# Fitting a nanobody to a Flavobacteriales thioredoxin

How can a binder accommodate a large aromatic side chain while also satisfying the polar groups around it? This site on the target, thiol reductase thioredoxin from Flavobacteriales, poses that problem. It consists mostly of loops, where a tryptophan sits among acidic side chains, amides and backbone groups that need hydrogen bonds from either water or a partner.

Target sequence: MSKFGELIDSEMPILLDFYTDWNEASTSMHPVLKDVAAAIGDKGKVIKINVDKNNELAQALRIKGLPTLMIYKSGEMVWRQSGEQDANTLINLLNEFI

Starting nanobody sequence: QVQLQESGGGLVQAGGSLRLSCAASGYIYGISAMAWYRQAPGKEREFVAAIQRGGSTYYADSVKGRFTISRDNAKNTVYLQMNSLKPEDTAVYYCAALYLRRGVSYAYWGQGTQVTVSS

A model of the two together, with the target as the first chain:
């Protein structure tokens, strides 16, 4: 099982954030994700993935625009959207899958 | 919408220098950053350097201290000064522009310019 496959093979929801260090629109999500992580606690996980360090994965997932956010549960992608999101939206989405 | 034209590639001996240019034209107001990537045969495209609209610069570890990215805003042109070139730097170098629209950044790519470093 790949490292990514192990990451998403979780009964709790996993929120993924795809970014690059030099892309301000994508890094602006980091404070939002901190708030999301605080709100959901141990009922889910928030993980940031640097596209420039994970090129094969980003291509396999067809990442085009940044930021791109995804929610996985039990190995399956249950939600995906490109663009900035606010914390309340992400918290509500994650709670649907807890 | 935005057009990117790279130039300055060529053949150079190890230890030599080249300066790449990337001129942006068309609808340039949405460009938030410009970057250089490179791709050697049989390898994945890799990040080299970037410069944000505000002037901040970023470099891959493999090129820090040897490469310098800079920008001429009057010409809408980004430069990559490559010093102390090694055979491992041989690749097609692509210019990319990040176009920001409603909170999503998309990369637009140039056609690439070949850099070949001989031993």
């Amino acid at each position: 099982m790949s490292k990514f496959g192990e990451l998403i093979d979780s009964e709790m929801p996993i929120l993924l954030d795809f970014y690059t260090d030099w892309n301000e629109a994508s890094t602006s999500m980091h404070p939002v994700l901190k708030d999301v992580a605080a709100a959901i606690g141990d009922k889910g996980k928030v993980i940031k993935i640097n596209v420039d360090k994970n090129n094969e994965l980003a291509q396999a997932l067809r990442i085009k625009g940044l930021p791109t956010l995804m929610i996985y549960k039990s190995g399956e992608m249950v939600w995906r959207q490109s663009g900035e999101q606010d914390a309340n939206t992400l918290i509500n989405l994650l709670n649907e899958f807890i | 919408q935005v057009q990117l034209q790279e130039s300055g590639g060529g053949l150079v001996q190890a230890g030599g220098s080249l300066r790449l240019s990337c001129a942006a034209s068309g609808y340039i107001y949405g460009i938030s950053a410009m970057a250089w990537y490179r791709q050697a045969p049989g390898k994945e495209r890799e990040f080299v350097a970037a410069i944000q609209r505000g002037g901040s610069t970023y470099y891959a570890d493999s090129v820090k201290g040897r490469f310098t990215i800079s920008r001429d805003n009057a010409k809408n042109t980004v430069y990559l000064q490559m010093n102390s070139l090694k055979p491992e730097d041989t690749a097609v170098y692509y210019c990319a522009a990040l176009y920001l629209r409603r909170g999503v950044s998309y990369a637009y790519w140039g056609q690439g310019t070949q850099v070949t470093v001989s031993s």

All structures and changes in binding described here are computational predictions, unconfirmed by measurement. Numbering runs sequentially along each chain and follows no antibody scheme. Substitutions are always in the binder, whose binding loops are CDR1, CDR2 and CDR3. Each candidate is made from, and compared with, the best design so far, called the reference.

## A35Y

What happens when tyrosine replaces a small alanine in CDR1?

Result: Predicted binding is far weaker. Ala35 rests against target Trp22, whereas the tyrosine candidate has no reliable bound structure. The space beside the tryptophan probably fits a methyl group but not a ring.

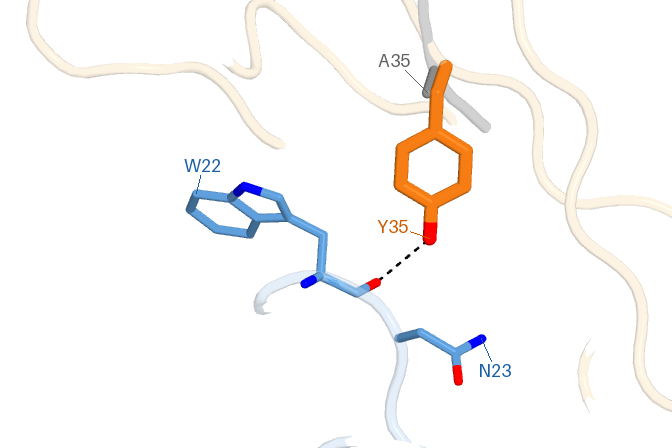
A35Y is shown with the old side chain in gray, the new one in orange, and target Trp22 and Asn23 in blue. The close-ups each come from a single predicted structure, whose polar contacts are dashed; the text counts only contacts that most of the models share.

## V104G and S105H

How does CDR3 respond to glycine and histidine at adjacent positions?

Result: The pair is predicted to be highly damaging. In the reference, Val104 contacts target Gly65 and Ser82, while Ser105 hydrogen-bonds to target Asn23 and, backbone to backbone, to Leu66. The candidate cannot be placed with confidence. Lost packing or added bulk could be responsible.

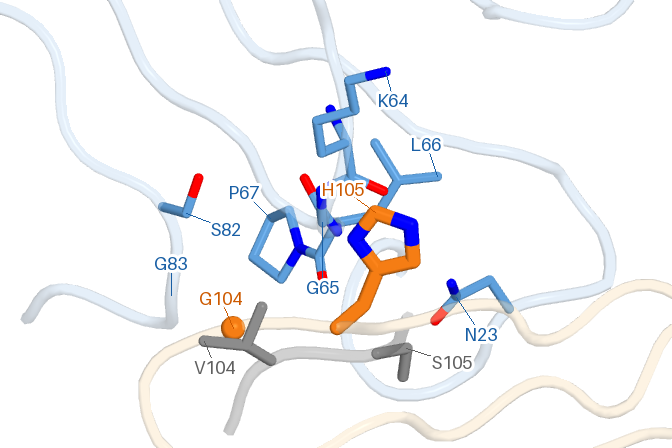
V104G and S105H are overlaid on the reference pose near target Asn23, Gly65, Leu66 and Ser82.

## A107Y

What does exchanging alanine for tyrosine do in CDR3?

Result: Predicted binding is far stronger, and this candidate becomes the reference. Ala107 makes no consistent contact, but Tyr107 reaches target Trp22 and Leu66. Covering these hydrophobic side chains probably outweighs the contact lost between binder Tyr106 and target Lys64.

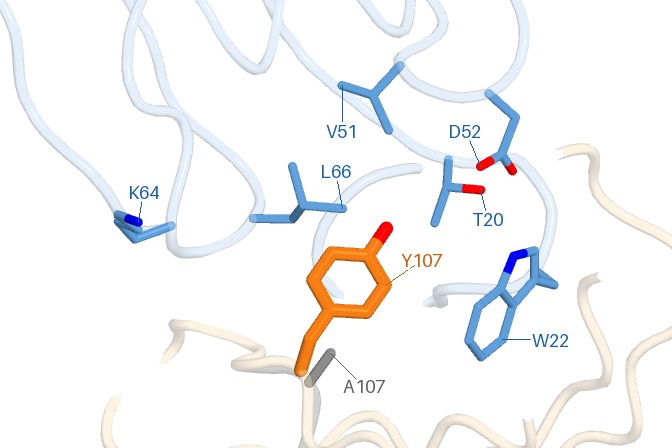
A107Y is shown with target residues including Trp22, Lys64 and Leu66.

## A50D and Y58H

How do aspartate and histidine fare together in CDR2?

Result: They are predicted to be very damaging. Ala50 and Tyr58 both lie against target Trp22, and no dependable complex emerges once they are replaced. Burying aspartate's charge beside the ring may be costly, although the two effects cannot be separated.

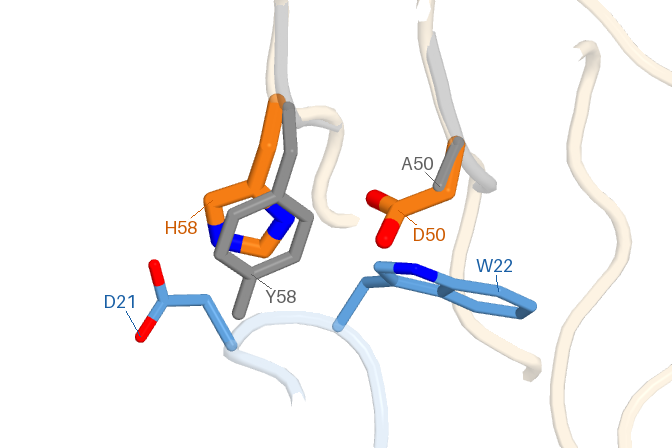
A50D and Y58H are overlaid on the reference pose beside target Asp21 and Trp22.

## S105R

What follows when a CDR3 serine becomes a long, positively charged arginine?

Result: Binding is predicted to be much weaker. Ser105 hydrogen-bonds to target Asn23 and the Leu66 backbone, but with arginine the binding arrangement is uncertain. The close approach of the two backbones may leave too little room.

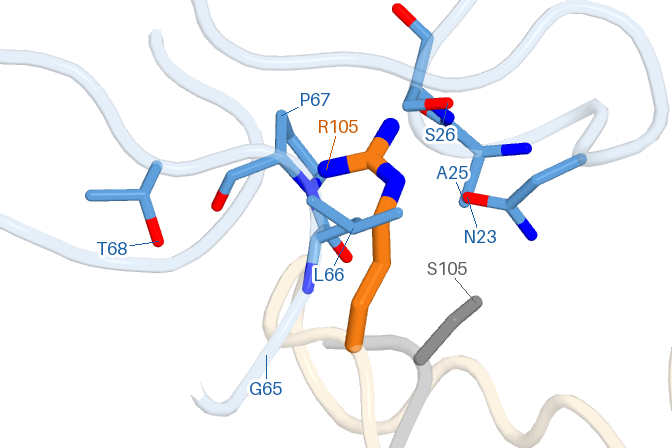
S105R is overlaid on the reference pose near target Asn23, Ala25 and Leu66.

## L100Y

How does tyrosine compare with leucine at this CDR3 position?

Result: The substitution is predicted to be advantageous and joins A107Y in the reference. Leu100 only grazes target Ala25, whereas Tyr100 sits against it and hydrogen-bonds to target Glu84. Binder Gly103 also gains a backbone hydrogen bond with Glu84, while binder Arg45 loses one to target Asn55. The ring plausibly supplies both packing and reach for its hydroxyl.

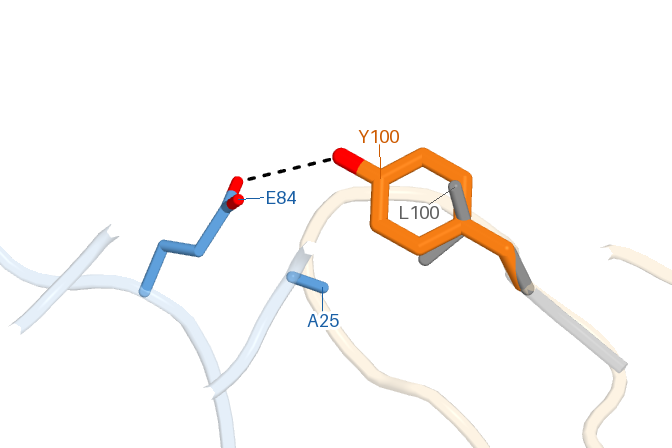
L100Y appears beside target Ala25 and Glu84.

## Y100H

What if that tyrosine becomes histidine, a smaller polar ring?

Result: Predicted binding is weaker, so Tyr100 stays. His100 makes only marginal contact with target Ala25 and Glu84, though binder Arg45 regains its bond to target Asn55. Histidine can donate a hydrogen bond but seems too short here.

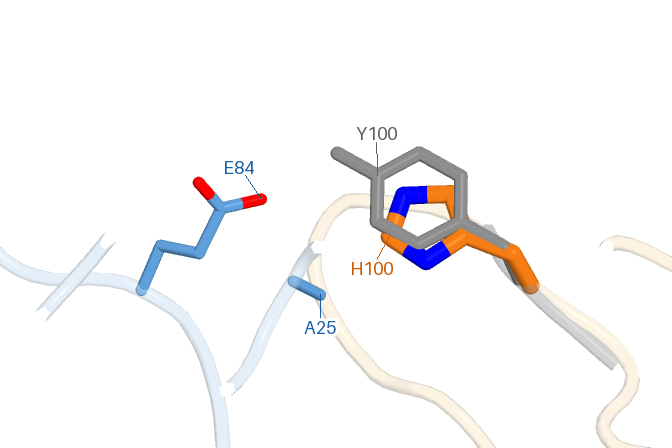
Y100H appears beside target Ala25 and Glu84.

## S56K and Y58F

What comes of adding a lysine and removing tyrosine's hydroxyl in CDR2?

Result: Predicted binding is stronger, and both substitutions enter the reference. Phe58 keeps the contact with target Trp22 and adds one with Asp21. Neither serine nor lysine at position 56 touches the target consistently. Better ring packing or longer-range attraction to the acidic site could contribute, but neither substitution can be credited alone.

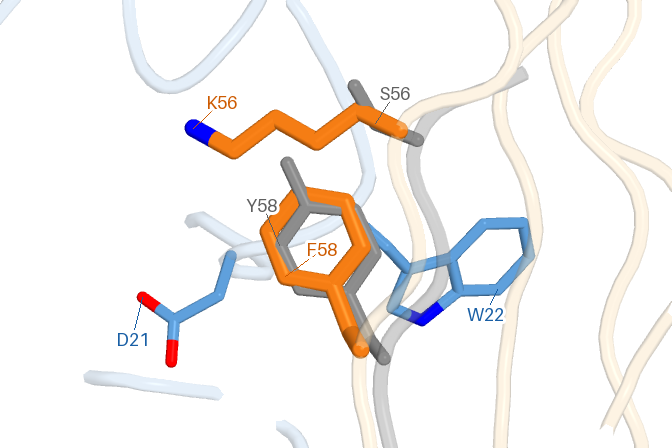
S56K and Y58F are shown with target Asp21 and Trp22.

## M34I and Y107Q

What is the effect of isoleucine in CDR1 with glutamine in CDR3?

Result: This combination is predicted to be severely damaging. Position 34 only brushes target Trp22 with either residue. Gln107 still meets Trp22 but loses target Leu66, which suggests that reduced hydrophobic cover matters, though M34I may contribute.

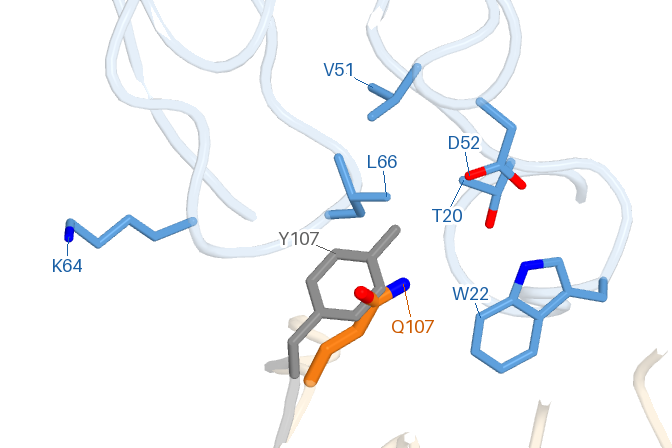
Y107Q is shown with target residues including Trp22 and Leu66.

## Y100V

How does a short, branched valine serve in place of this CDR3 tyrosine?

Result: The substitution is predicted to be damaging. Tyrosine's contacts with target Ala25 and Glu84 disappear, as does the backbone bond from binder Gly103 to Glu84. Valine has no hydroxyl and apparently lacks the reach.

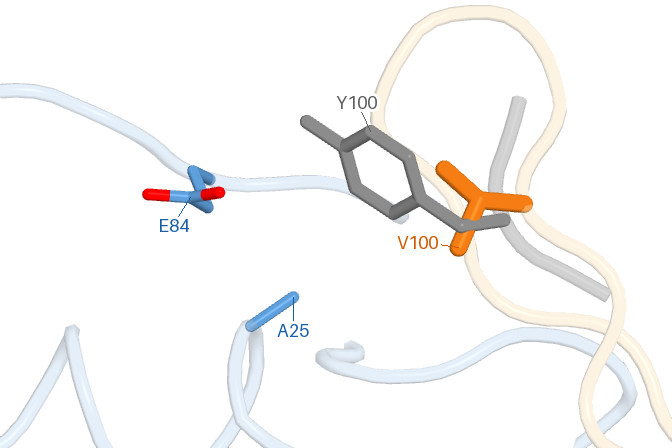
Y100V appears beside target Ala25 and Glu84.

## S32A

What changes when a CDR1 serine loses its hydroxyl?

Result: The substitution is predicted to be tolerated, with binding about the same, and is not carried forward. Ser32 scarcely meets target Asn23 and Ala32 has no persistent contact, so the hydroxyl probably contributes little.

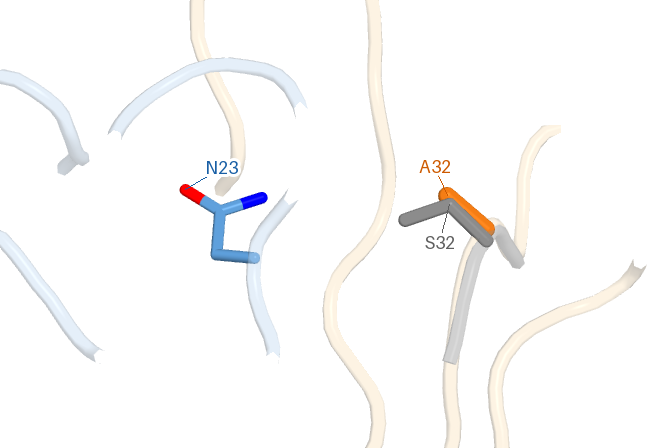
S32A is shown with target Asn23.

## A33F

How does phenylalanine fare in place of the next CDR1 residue?

Result: Predicted binding is far weaker. Ala33 touches target Trp22, and Phe33 extends to Asn23 and Glu24 as well. However, binder Tyr37 and Gln52 lose their hydrogen bonds to Trp22, and binder Phe58 loses target Asp21. The added ring appears to disturb its neighbours' fit.

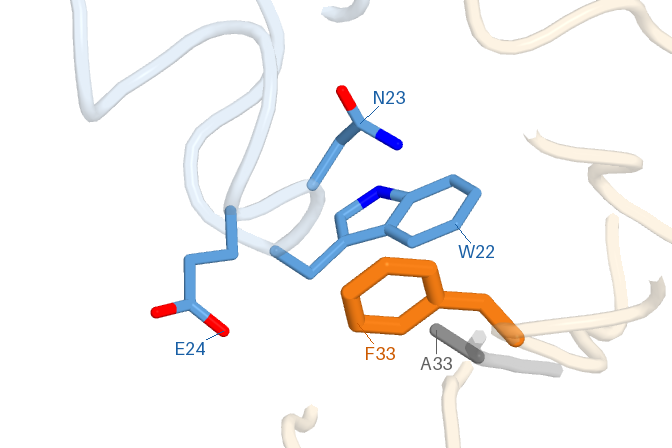
A33F is shown with target Trp22, Asn23 and Glu24.

## L98V

What does shortening a CDR3 leucine to valine do?

Result: It is predicted to be highly damaging. Leu98 spans target Trp22 and Asn23, while Val98 reaches only Trp22. Binder Phe58 also loses contact with target Asp21. Side-chain length and shape seem to matter even between hydrophobic residues.

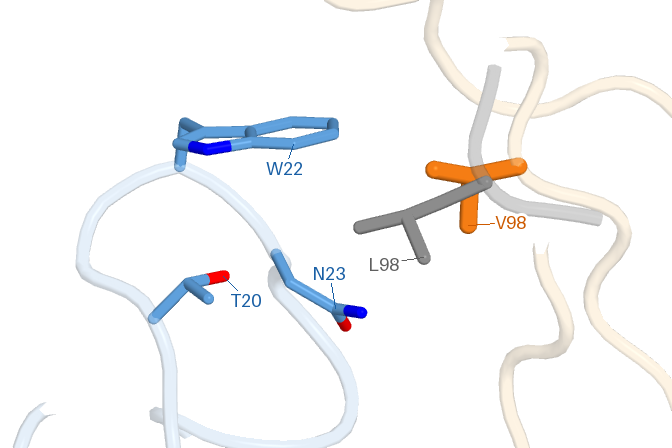
L98V is shown with target Thr20, Trp22 and Asn23.

## L98F and S105F

How does CDR3 respond to two phenylalanines?

Result: Much weaker binding is predicted. Leu98 and Ser105 both engage target Asn23, and replacing them yields no trustworthy bound model. Two rings may crowd that region.

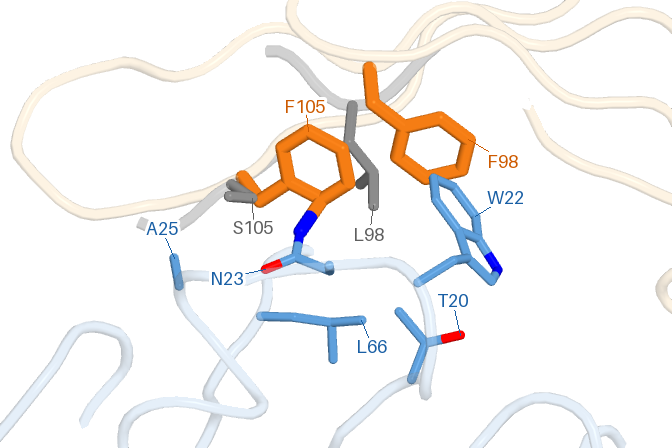
L98F and S105F appear near target Trp22, Asn23 and Leu66.

## F58D and S105F

What happens with aspartate in CDR2 and phenylalanine in CDR3?

Result: The pair is predicted to be very damaging. Asp58 retains target Trp22 but loses Asp21, possibly through charge repulsion. Phe105 keeps the backbone bond to target Leu66 but trades the Asn23 hydrogen bond for packing against Asn23 and Ala25. Binder Tyr100 and Gly103 lose their bonds to target Glu84, and new contacts from binder Glu44 and Tyr107 apparently cannot compensate.

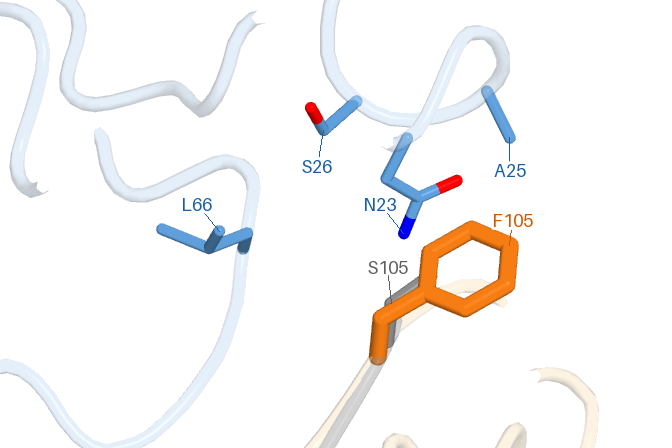
S105F is shown with target Asn23, Ala25, Ser26 and Leu66.

## L98F and Y106N

What if CDR3 gains one aromatic ring and gives up another?

Result: Predicted binding is far weaker. Phe98 preserves leucine's contacts with target Trp22 and Asn23, but Asn106 only skims target Lys64 and Gly65, where tyrosine lies closely. Binder Tyr37 also loses its hydrogen bond to Trp22. Either substitution could be responsible.

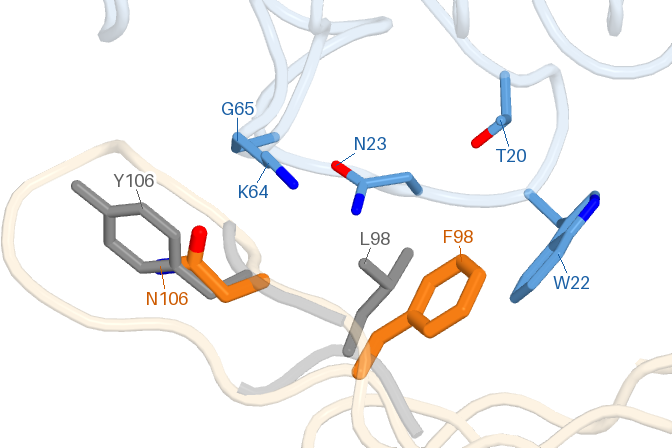
L98F and Y106N appear near target Trp22, Asn23, Lys64 and Gly65.

## V104I

What does one extra carbon do at this CDR3 position?

Result: Isoleucine is predicted to be tolerated, with binding essentially unchanged, and the reference keeps valine. Both contact target Gly65, Ser82 and Gly83, so the added carbon seems to find no new partner.

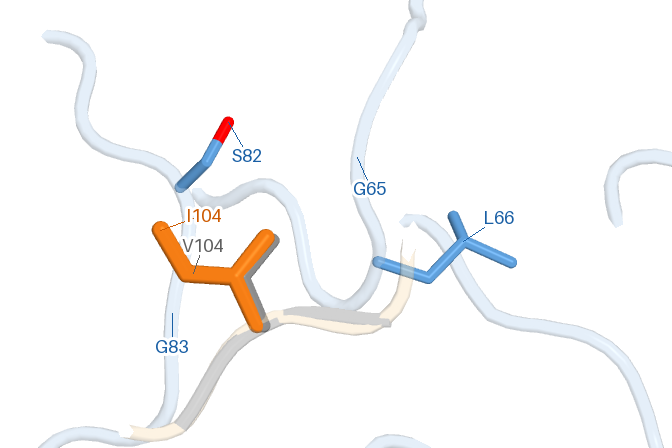
V104I is shown with target Gly65, Leu66, Ser82 and Gly83.

## A107Y, L100Y, S56K and Y58F together

The best design in the series carries these four substitutions. Its interface is modelled with confidence, and its predicted binding is far stronger than that of the starting nanobody.

Final sequence: QVQLQESGGGLVQAGGSLRLSCAASGYIYGISAMAWYRQAPGKEREFVAAIQRGGKTFYADSVKGRFTISRDNAKNTVYLQMNSLKPEDTAVYYCAALYYRRGVSYYYWGQGTQVTVSS

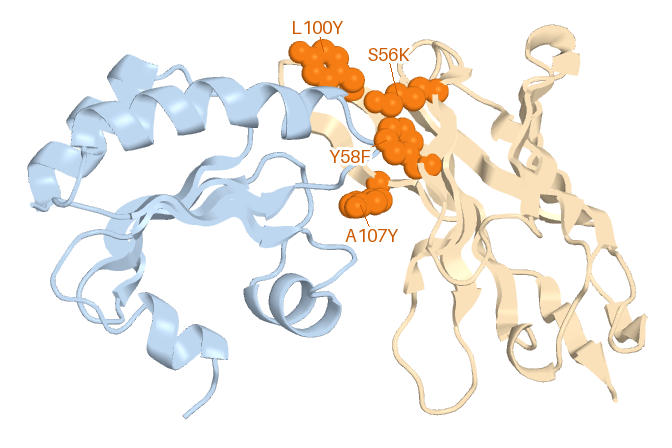
The final complex shows the target in pale blue and the binder in pale orange, with side chains that differ from the start as orange spheres.

## What this target wants from a binder

The predictions favor a close-fitting, largely nonpolar pocket around target Trp22. The binder lines it with small alanines at 33, 35 and 50, leucine at 98, and aromatic rings at 37, 47, 58 and 107, with Tyr107 also covering target Leu66.

Hydrogen bonds complete the modelled interface. Binder Tyr37 bonds to target Trp22 and Asp52, and binder Gln52 to the Trp22 backbone. Position 105 favors a small serine that bonds to target Asn23 and Leu66, while position 100 favors a tyrosine long enough to reach target Glu84. Valine or isoleucine at 104 and tyrosine at 106 cover target Gly65.

The predictions argue against large rings at 33 or 35, arginine at 105, valine at 98 and smaller side chains at 100 or 107. Aspartate at 50 or 58 and rings at 98 or 105 also look unfavorable, though that evidence comes only from paired substitutions.